Designing an antibody Fv against a JAB domain-containing protein

This site on a JAB domain-containing protein from Olsenella mixes oily side chains, charges of both signs and exposed loop backbone. A binder must cover the nonpolar surface without stranding polar groups that would otherwise bond to water. None of these binders has been made or assayed; all structures and binding effects are predictions.

Target: MQIPVMQIELVQHGIIDVNVDSPYVYGVETANRVFTSTLGRMNTEVVGLLYLDSTHKVIGYSTIAMGAVDRVTSSVAQIIRTALLSNASYIIVAHNHPSGVCEITEPDIALTKRIGAAAQLMDISLIDSLVVCPSGEFASIRESMGRKQ

Starting Fv: VH: DVQLQESGPSLVKPSQTLSLTCSVTGDFNMFQFISWIRKFPGNRLEYMGYVTYDGRTLYNPSLKSRISITRDTSKNQYYLDLNSVTTEDTATYYCANYGTEYWGQGTLVTVSA VL: DIVLTQSPATLSVTPGNSVSLSCRASQSVEKDFHWYQQKSHESPRLLIKYASRQASGIPSRFSGSGSGTDFTLSINSVETEDFGMYFCQQDYEPPFTFGGGTKLEIK

Folding the sequences together gives this model.
């Protein structure tokens, strides 16, 4: 019987060049500039994923295309798989609204909750989930889920 | 919505450990990173550090040898321990979320003999 | 550590007038910079996030501007409920730091 020997590899697929002064991300305004430079030109809804190591240093970026009715489940699996393969300690996620409206919807909150729950099981900390627009505006789902009154 | 409440002793003697609890109530929120901030007499605020839900910490270097921030996820409680306190540690102590968008009510801790 | 210097320390104003509060950072914090209000016997309240974005539920008379090292909080037509302490804060680089505060008081 022959048994394949498997190994996991991280393969760089490209490079993005963004106008950011520091490779470390604590405040999400810096993350929004990365997402605006990548997602802001998309004419369809796309999820962007920024990976950070334990020192908050950016270690990678990926995009995940959003599909039809069932894409919430498949998007969470793709987000977690890429974060694990990147050895991320922290993630920041974003998606675009090509219409230019930075309005947080109930589906956006539901997706964020699922991503957060899955990341937590894998010891990955979700810093924030952003809705980004071509103008460079963004809305923070973390802020929207905070205090009321 | 999430509510934060600090609790613990209001008086601590020098050289002892100051121990406070932040109780978190409301809907579960995957952004439950808890920060501790203190306000000294004279209105100076100091960010002390945070702990993530899964136990990662970041401490203010000025406190690194004395501070411990921990949590008990089964009780949804987060803890601040500050060792070897002096009268200079007299302050109002707040817990807040990571982005300091929402804060507890604060608890005054006086360090005196 | 990034030092945030607020000026003035105290600002006296007649309700209805407009004011500006200043905060200067010792090095660039880009736009990872925020403004808080703290009234007597209350916890700090987020006013402005990322230099210029109003927090949810904050009256439109509050606005923020700046980037890098120089930041301004503006209050158009101050109301009596606006008196209290105002703090700036950066989360660009740990340790995250606050300014020394500006007390806004009635003239």
């Amino acid at each position: 019987m022959q048994i394949p020997v498997m190994q996991i590899e991280l393969v760089q697929h490209g490079i993005i060049d963004v106008n950011v002064d520091s490779p470390y991300v604590y405040g999400v305004e810096t993350a929004n500039r990365v997402f605006t430079s990548t997602l802001g030109r998309m004419n369809t809804e796309v999820v962007g994923l920024l990976y950070l190591d334990s020192t908050h240093k950016v270690i990678g970026y990926s995009t995940i295309a959003m599909g039809a009715v069932d894409r919430v489940t498949s998007s969470v699996a793709q987000i977690i798989r890429t974060a694990l393969l990147s050895n991320a300690s922290y993630i920041i996620v974003a998606h675009n609204h090509p219409s230019g409206v930075c309005e947080i919807t109930e589906p956006d909150i539901a997706l964020t909750k699922r991503i957060g729950a899955a990341a937590q099981l894998m010891d990955i900390s979700l810093i924030d989930s952003l809705v980004v627009c071509p103008s460079g505006e963004f809305a923070s789902i973390r802020e929207s889920m905070g205090r009321k009154q | 919505d999430v509510q934060l409440q600090e609790s613990g002793p209001s008086l601590v003697k020098p050289s002892q450990t100051l121990s406070l609890t932040c109780s978190v109530t409301g809907d579960f929120n995957m952004f439950q990173f808890i920060s501790w901030i203190r306000k000294f007499p004279g209105n100076r605020l100091e960010y002390m550090g945070y702990v993530t839900y899964d136990g990662r910490t970041l401490y203010n270097p000025s406190l690194k040898s004395r501070i411990s921030i921990t949590r008990d996820t089964s009780k949804n409680q987060y803890y601040l321990d500050l060792n070897s306190v002096t009268t200079e540690d007299t302050a109002t102590y707040y817990c807040a979320n990571y982005g300091t968008e929402y804060w507890g009510q604060g608890t005054l801790v006086t360090v005196s003999a | 550590d990034i030092v945030l210097t607020q000026s003035p320390a105290t600002l006296s104003v007649t309700p209805g007038n407009s004011v500006s509060l200043s905060c200067r950072a010792s090095q660039s914090v880009e736009k990872d910079f925020h403004w808080y209000q703290q009234k007597s016997h209350e916890s700090p309240r987020l006013l402005i996030k990322y230099a210029s974005r109003q927090a949810s539920g904050i009256p439109s008379r509050f606005s923020g501007s700046g980037s890098g090292t120089d930041f301004t909080l503006s209050i158009n037509s101050v109301e009596t409920e606006d008196f209290g302490m105002y703090f700036c804060q950066q989360d660009y680089e740990p340790p995250f730091t606050f300014g020394g505060g500006t007390k806004l008081e009635i003239k």

Numbering runs sequentially along each chain. Every step is compared with the template, the best design so far.

1. Q: Light-chain E30, in CDR-L1, forms a salt bridge with target R33 but also lies against the acidic target D21. What does E30Y do? A: The mutant is superior by the score and becomes the template. The tyrosine packs against target V20 and R33 and hydrogen-bonds to D21, including its backbone. Relief of repulsion and added packing probably outweigh the lost salt bridge.

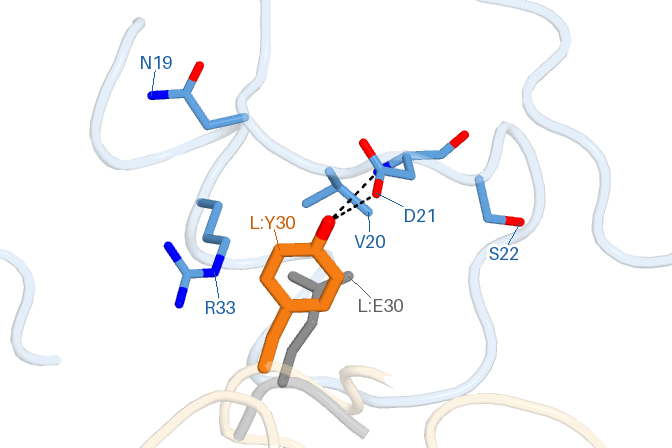
Light-chain E30Y beside target V20, D21 and R33, with the old side chain gray, the new one orange and target residues blue. Only one of the repeated predictions is pictured each time, with dashes for its possible hydrogen bonds; only those that persist from model to model count as bonds in the text.

2. Q: Light-chain E93, in CDR-L3, only grazes target Y26. How does E93M fare? A: It is level with the template, which stays. Methionine merely brushes target S22 and Y26, so this position seems too peripheral to matter much.

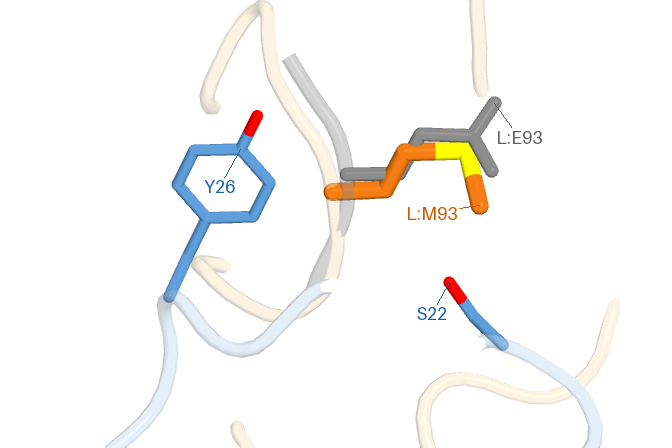
Light-chain E93M with target S22 and Y26.

3. Q: Heavy-chain F31, in CDR-H1, rests against target T112, L126, I127, D128 and R142. What follows from F31S? A: The score scarcely moves, and the template stands. Serine keeps no stable contact, but neighboring heavy-chain M30 picks up target L126, D128 and R142, perhaps compensating for the ring.

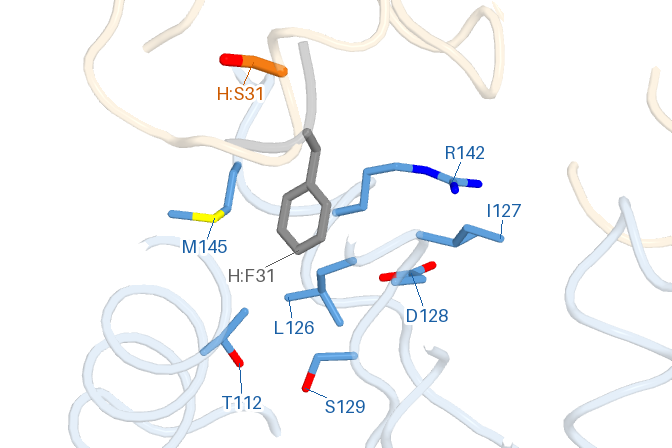
Heavy-chain F31S with target T112, L126, I127, D128 and R142.

4. Q: Heavy-chain F33 (CDR-H1) lies on target S125 and I127, and heavy-chain Y53 (CDR-H2) on target Q120. What about F33L+Y53L? A: The pair ties with the template and is set aside. The leucine at 33 loses touch, and the one at 53 just reaches Q120. Neither ring appears essential here.

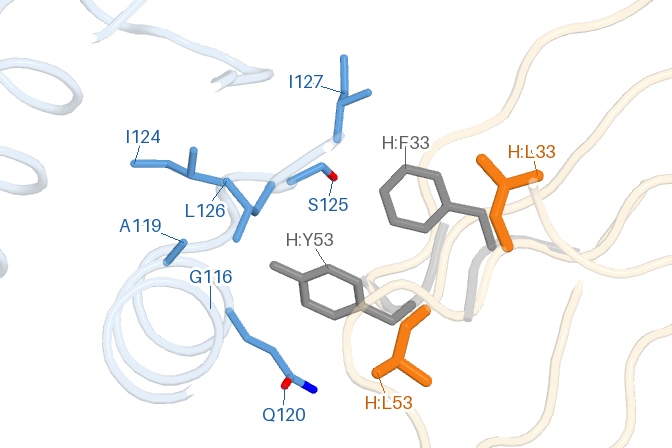
Heavy-chain F33L+Y53L with target Q120, S125 and I127.

5. Q: Light-chain D32, in CDR-L1, touches target G27 and E29 and hydrogen-bonds to T30 and the E29 backbone, despite sharing E29's charge. How does D32R compare? A: It is far inferior by the score and is dropped. The complex can no longer be modelled with confidence. A small carboxylate probably suits the hydrogen-bond donors at the start of this target helix, which a long, positive arginine cannot satisfy.

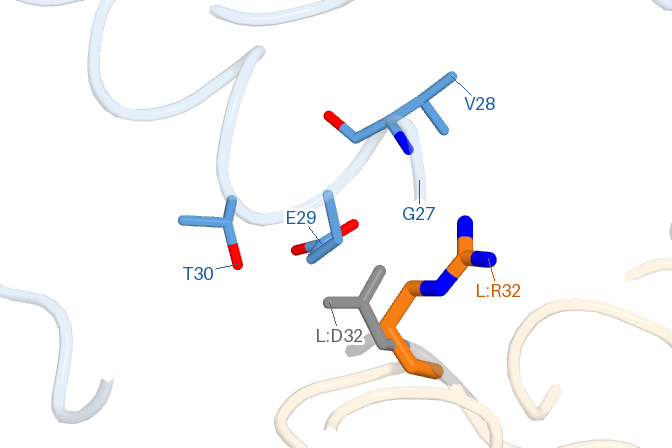
Light-chain D32R with target G27, V28, E29 and T30.

6. Q: Light-chain R53, in CDR-L2, leans on target F138 and hydrogen-bonds to its backbone. What does R53V change? A: By the score, very little, so the template remains. Valine makes no lasting contact, suggesting that this bond to a target strand is dispensable.

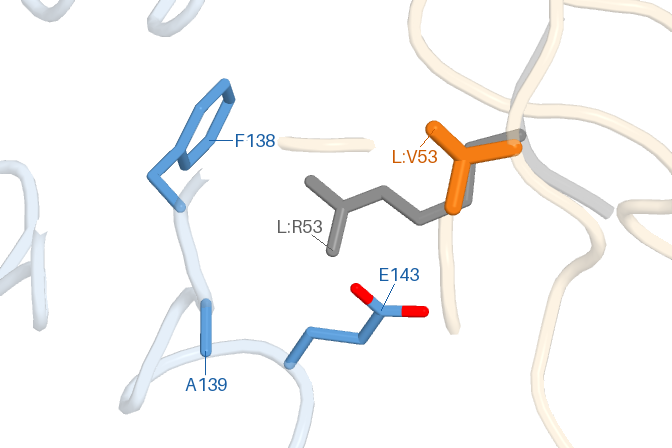
Light-chain R53V with target F138, A139 and E143.

7. Q: Heavy-chain Y50 (CDR-H2) hydrogen-bonds to target H56 and Y90, while light-chain Y50 (CDR-L2) covers target V28 and F138 and bonds to E143. What comes of heavy-chain Y50F + light-chain Y50L? A: This design is inferior by the score and is discarded. Phenylalanine only skims H56, and leucine retains just F138. Losing the hydroxyl bonds or the V28 packing could explain it, but the two mutations cannot be separated.

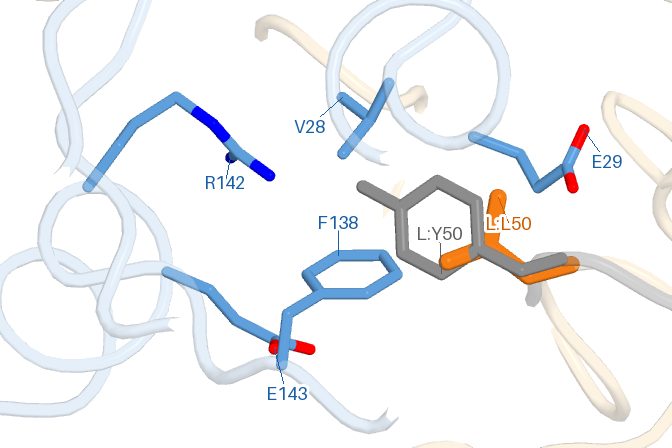
Light-chain Y50L with target V28, F138 and E143.

8. Q: Heavy-chain T52 (CDR-H2) touches target S125, and heavy-chain Y98 (CDR-H3) packs against target I127 and bonds to the Y26 backbone. Where does T52A+Y98N land? A: About even with the template, which is kept. Alanine is out of contact and asparagine hardly meets target R142. New contacts from heavy-chain E101 and Y102 to target R147 may offset the losses.

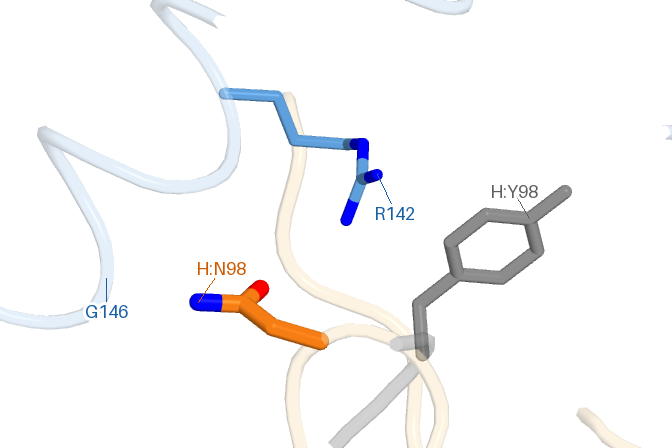
Heavy-chain Y98N with target R142 and G146, the old binder overlaid on the new pose.

9. Q: Heavy-chain T52 sits on target S125, and light-chain Y30 engages target V20, D21 and R33. What results from heavy-chain T52M + light-chain Y30W? A: Superior by the score, this pair is carried forward as the template. Methionine reaches target Y90 on a strand. Tryptophan spreads over target N19, V20, D21 and R33, keeping a hydrogen bond to D21. Both larger side chains plausibly bury more surface, though this step cannot divide the credit.

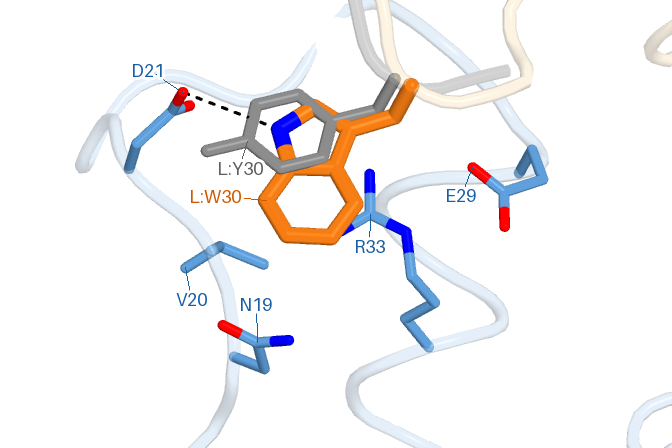
Light-chain Y30W with target N19, V20, D21 and R33.

10. Q: Heavy-chain F33 now contacts target I127 and R142, and light-chain F96 (CDR-L3) rests on target Y26. How does heavy-chain F33R + light-chain F96L do? A: It proves inferior by the score, and the template holds. Arginine trades its position's packing for a hydrogen bond to Y26, while leucine still touches that ring. Since step 4 tolerates leucine at 33, a positive charge near target R142 is a possible cause, as is the lost light-chain ring.

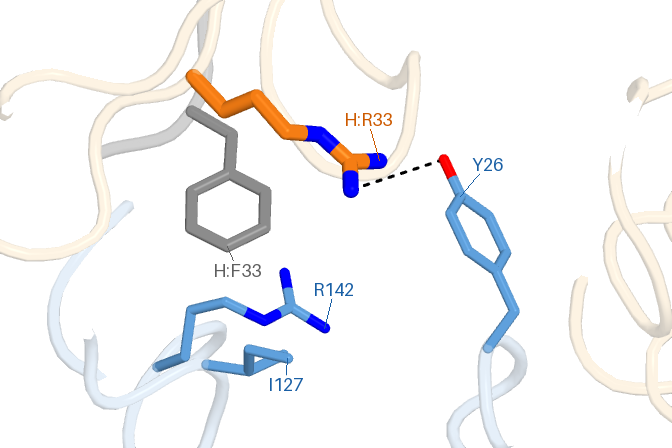
Heavy-chain F33R with target Y26, I127 and R142.

11. Q: Heavy-chain Y98 now bonds to target R142 through its own backbone. What is the effect of Y98R? A: The two designs are comparable, and the template is unchanged. Arginine preserves that bond and adds one to the target Y26 backbone. Together with step 8, this suggests that side-chain identity matters little here.

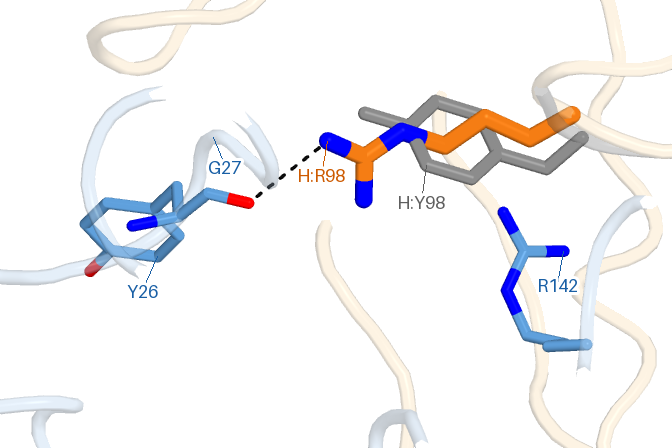
Heavy-chain Y98R with target Y26, G27 and R142.

12. Q: Heavy-chain M52 packs against target Y90. What happens with M52N? A: The mutant is inferior by the score and is not kept. Asparagine leaves Y90 and hydrogen-bonds to target S125. Methionine's long nonpolar reach seems worth more, consistent with threonine and alanine both missing Y90.

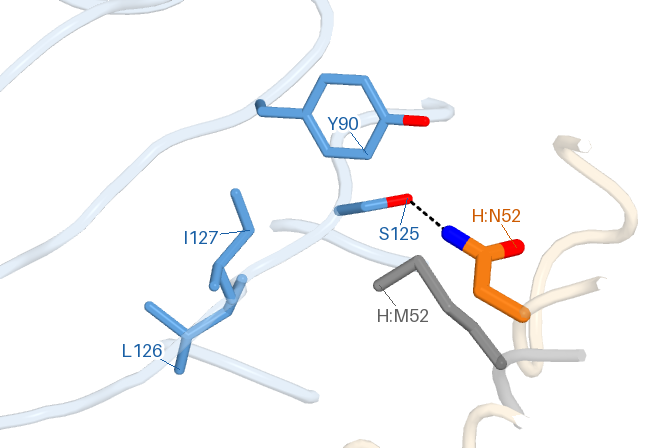
Heavy-chain M52N with target Y90 and S125.

13. Q: Heavy-chain R56, in CDR-H2, touches target Y90 and bonds to S125 and the backbones of S89 and D123. How does R56V rank? A: Roughly alongside the template, which stays. Valine keeps only the Y90 packing. The lost bonds may do little more than replace bonds to water.

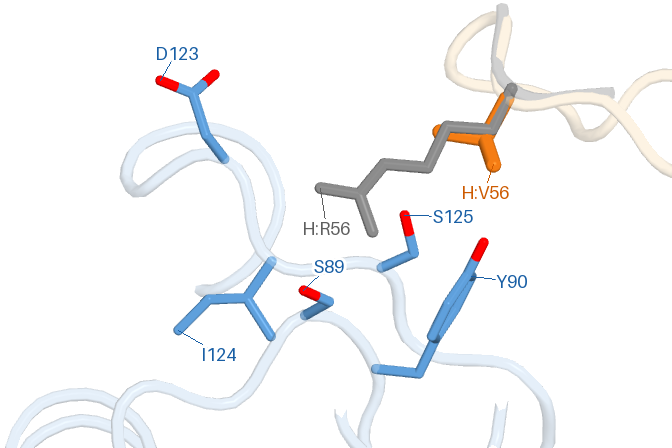
Heavy-chain R56V with target S89, Y90, D123 and S125.

14. Q: Heavy-chain N29, in CDR-H1, lies against target M145. What does N29L bring? A: The score marks it as inferior, so it is left behind. Leucine finds no steady partner, and heavy-chain F31 shifts from target K113 and G116 toward I127. Asparagine may help shape the loop, although the contacts do not settle the cause.

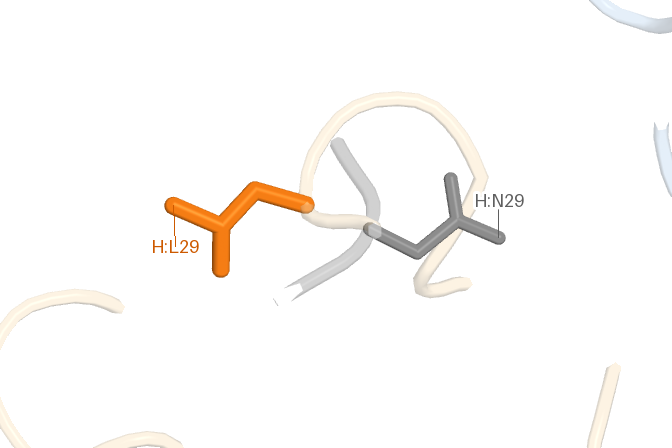
Heavy-chain N29L, the old binder overlaid on the new pose, with no target residue close enough to draw.

15. Q: Heavy-chain M30 (CDR-H1) touches target A117, and light-chain P94 (CDR-L3) meets target Y26. What about heavy-chain M30I + light-chain P94L? A: There is no clear difference, and the template continues. Isoleucine loses contact with the target helix, while leucine maintains the Y26 packing. Both positions apparently accept another nonpolar residue.

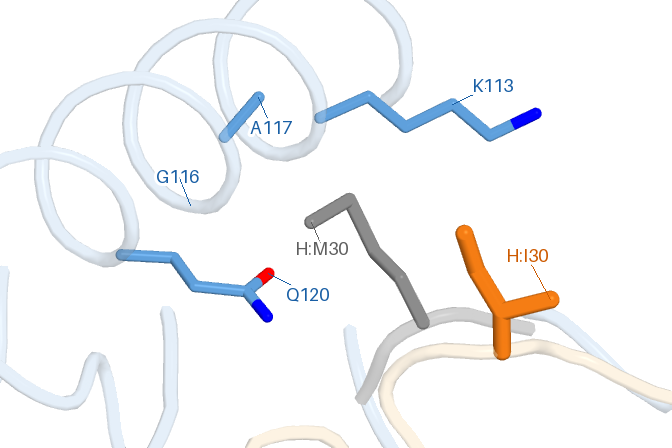
Heavy-chain M30I with target K113, G116, A117 and Q120.

16. Q: Heavy-chain D54, in CDR-H2, hydrogen-bonds to target S125. How does D54N turn out? A: It is on a par with the template and is not adopted. Asparagine makes the same bond, so the negative charge looks unnecessary.

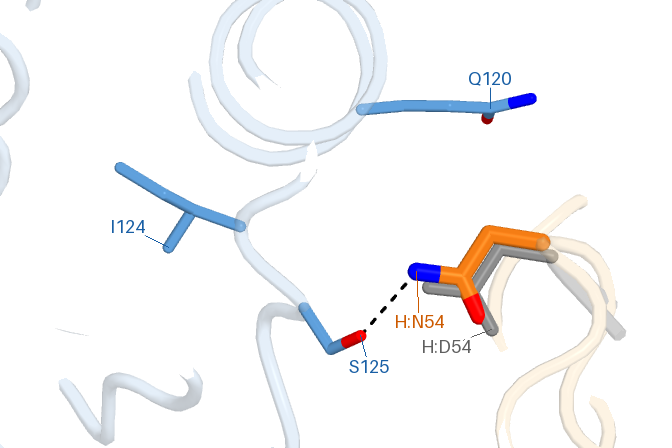
Heavy-chain D54N with target Q120, I124 and S125.

The best design overall is the template from step 9, carrying light-chain E30W + heavy-chain T52M relative to the start. It is far superior to the starting Fv by the score, and its interface is predicted with confidence.

Final Fv: VH: DVQLQESGPSLVKPSQTLSLTCSVTGDFNMFQFISWIRKFPGNRLEYMGYVMYDGRTLYNPSLKSRISITRDTSKNQYYLDLNSVTTEDTATYYCANYGTEYWGQGTLVTVSA VL: DIVLTQSPATLSVTPGNSVSLSCRASQSVWKDFHWYQQKSHESPRLLIKYASRQASGIPSRFSGSGSGTDFTLSINSVETEDFGMYFCQQDYEPPFTFGGGTKLEIK

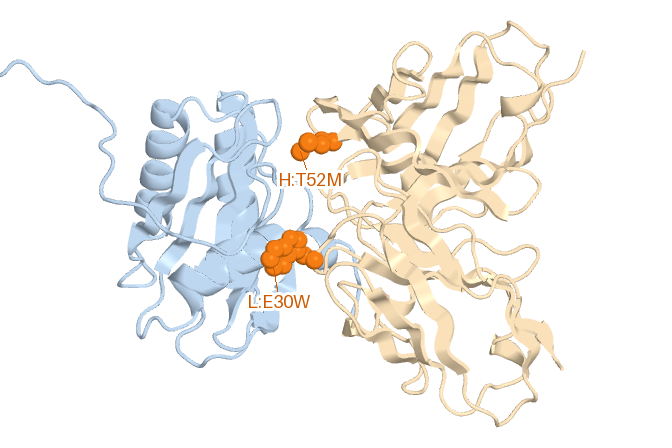
The final complex, with the target pale blue, the binder pale orange and the side chains that differ from the start as orange spheres.

What does this target want? The predictions favor a large aromatic that can donate a hydrogen bond at light-chain 30, covering target V20, D21 and R33. They favor aspartate at light-chain 32, facing target G27 to T30, and a long nonpolar side chain at heavy-chain 52, reaching target Y90. Asparagine is preferred to leucine at heavy-chain 29.

Evidence from paired mutations is less certain, but supports keeping tyrosine at position 50 of both chains, a nonpolar residue at heavy-chain 33 and phenylalanine at light-chain 96 against target Y26. Heavy-chain 31, 54, 56 and 98 and light-chain 53 and 93 tolerate the replacements tried, even where contacts disappear.

For predicted binding, avoid arginine at light-chain 32 above all, along with an acid at light-chain 30 beside target D21 and asparagine at heavy-chain 52.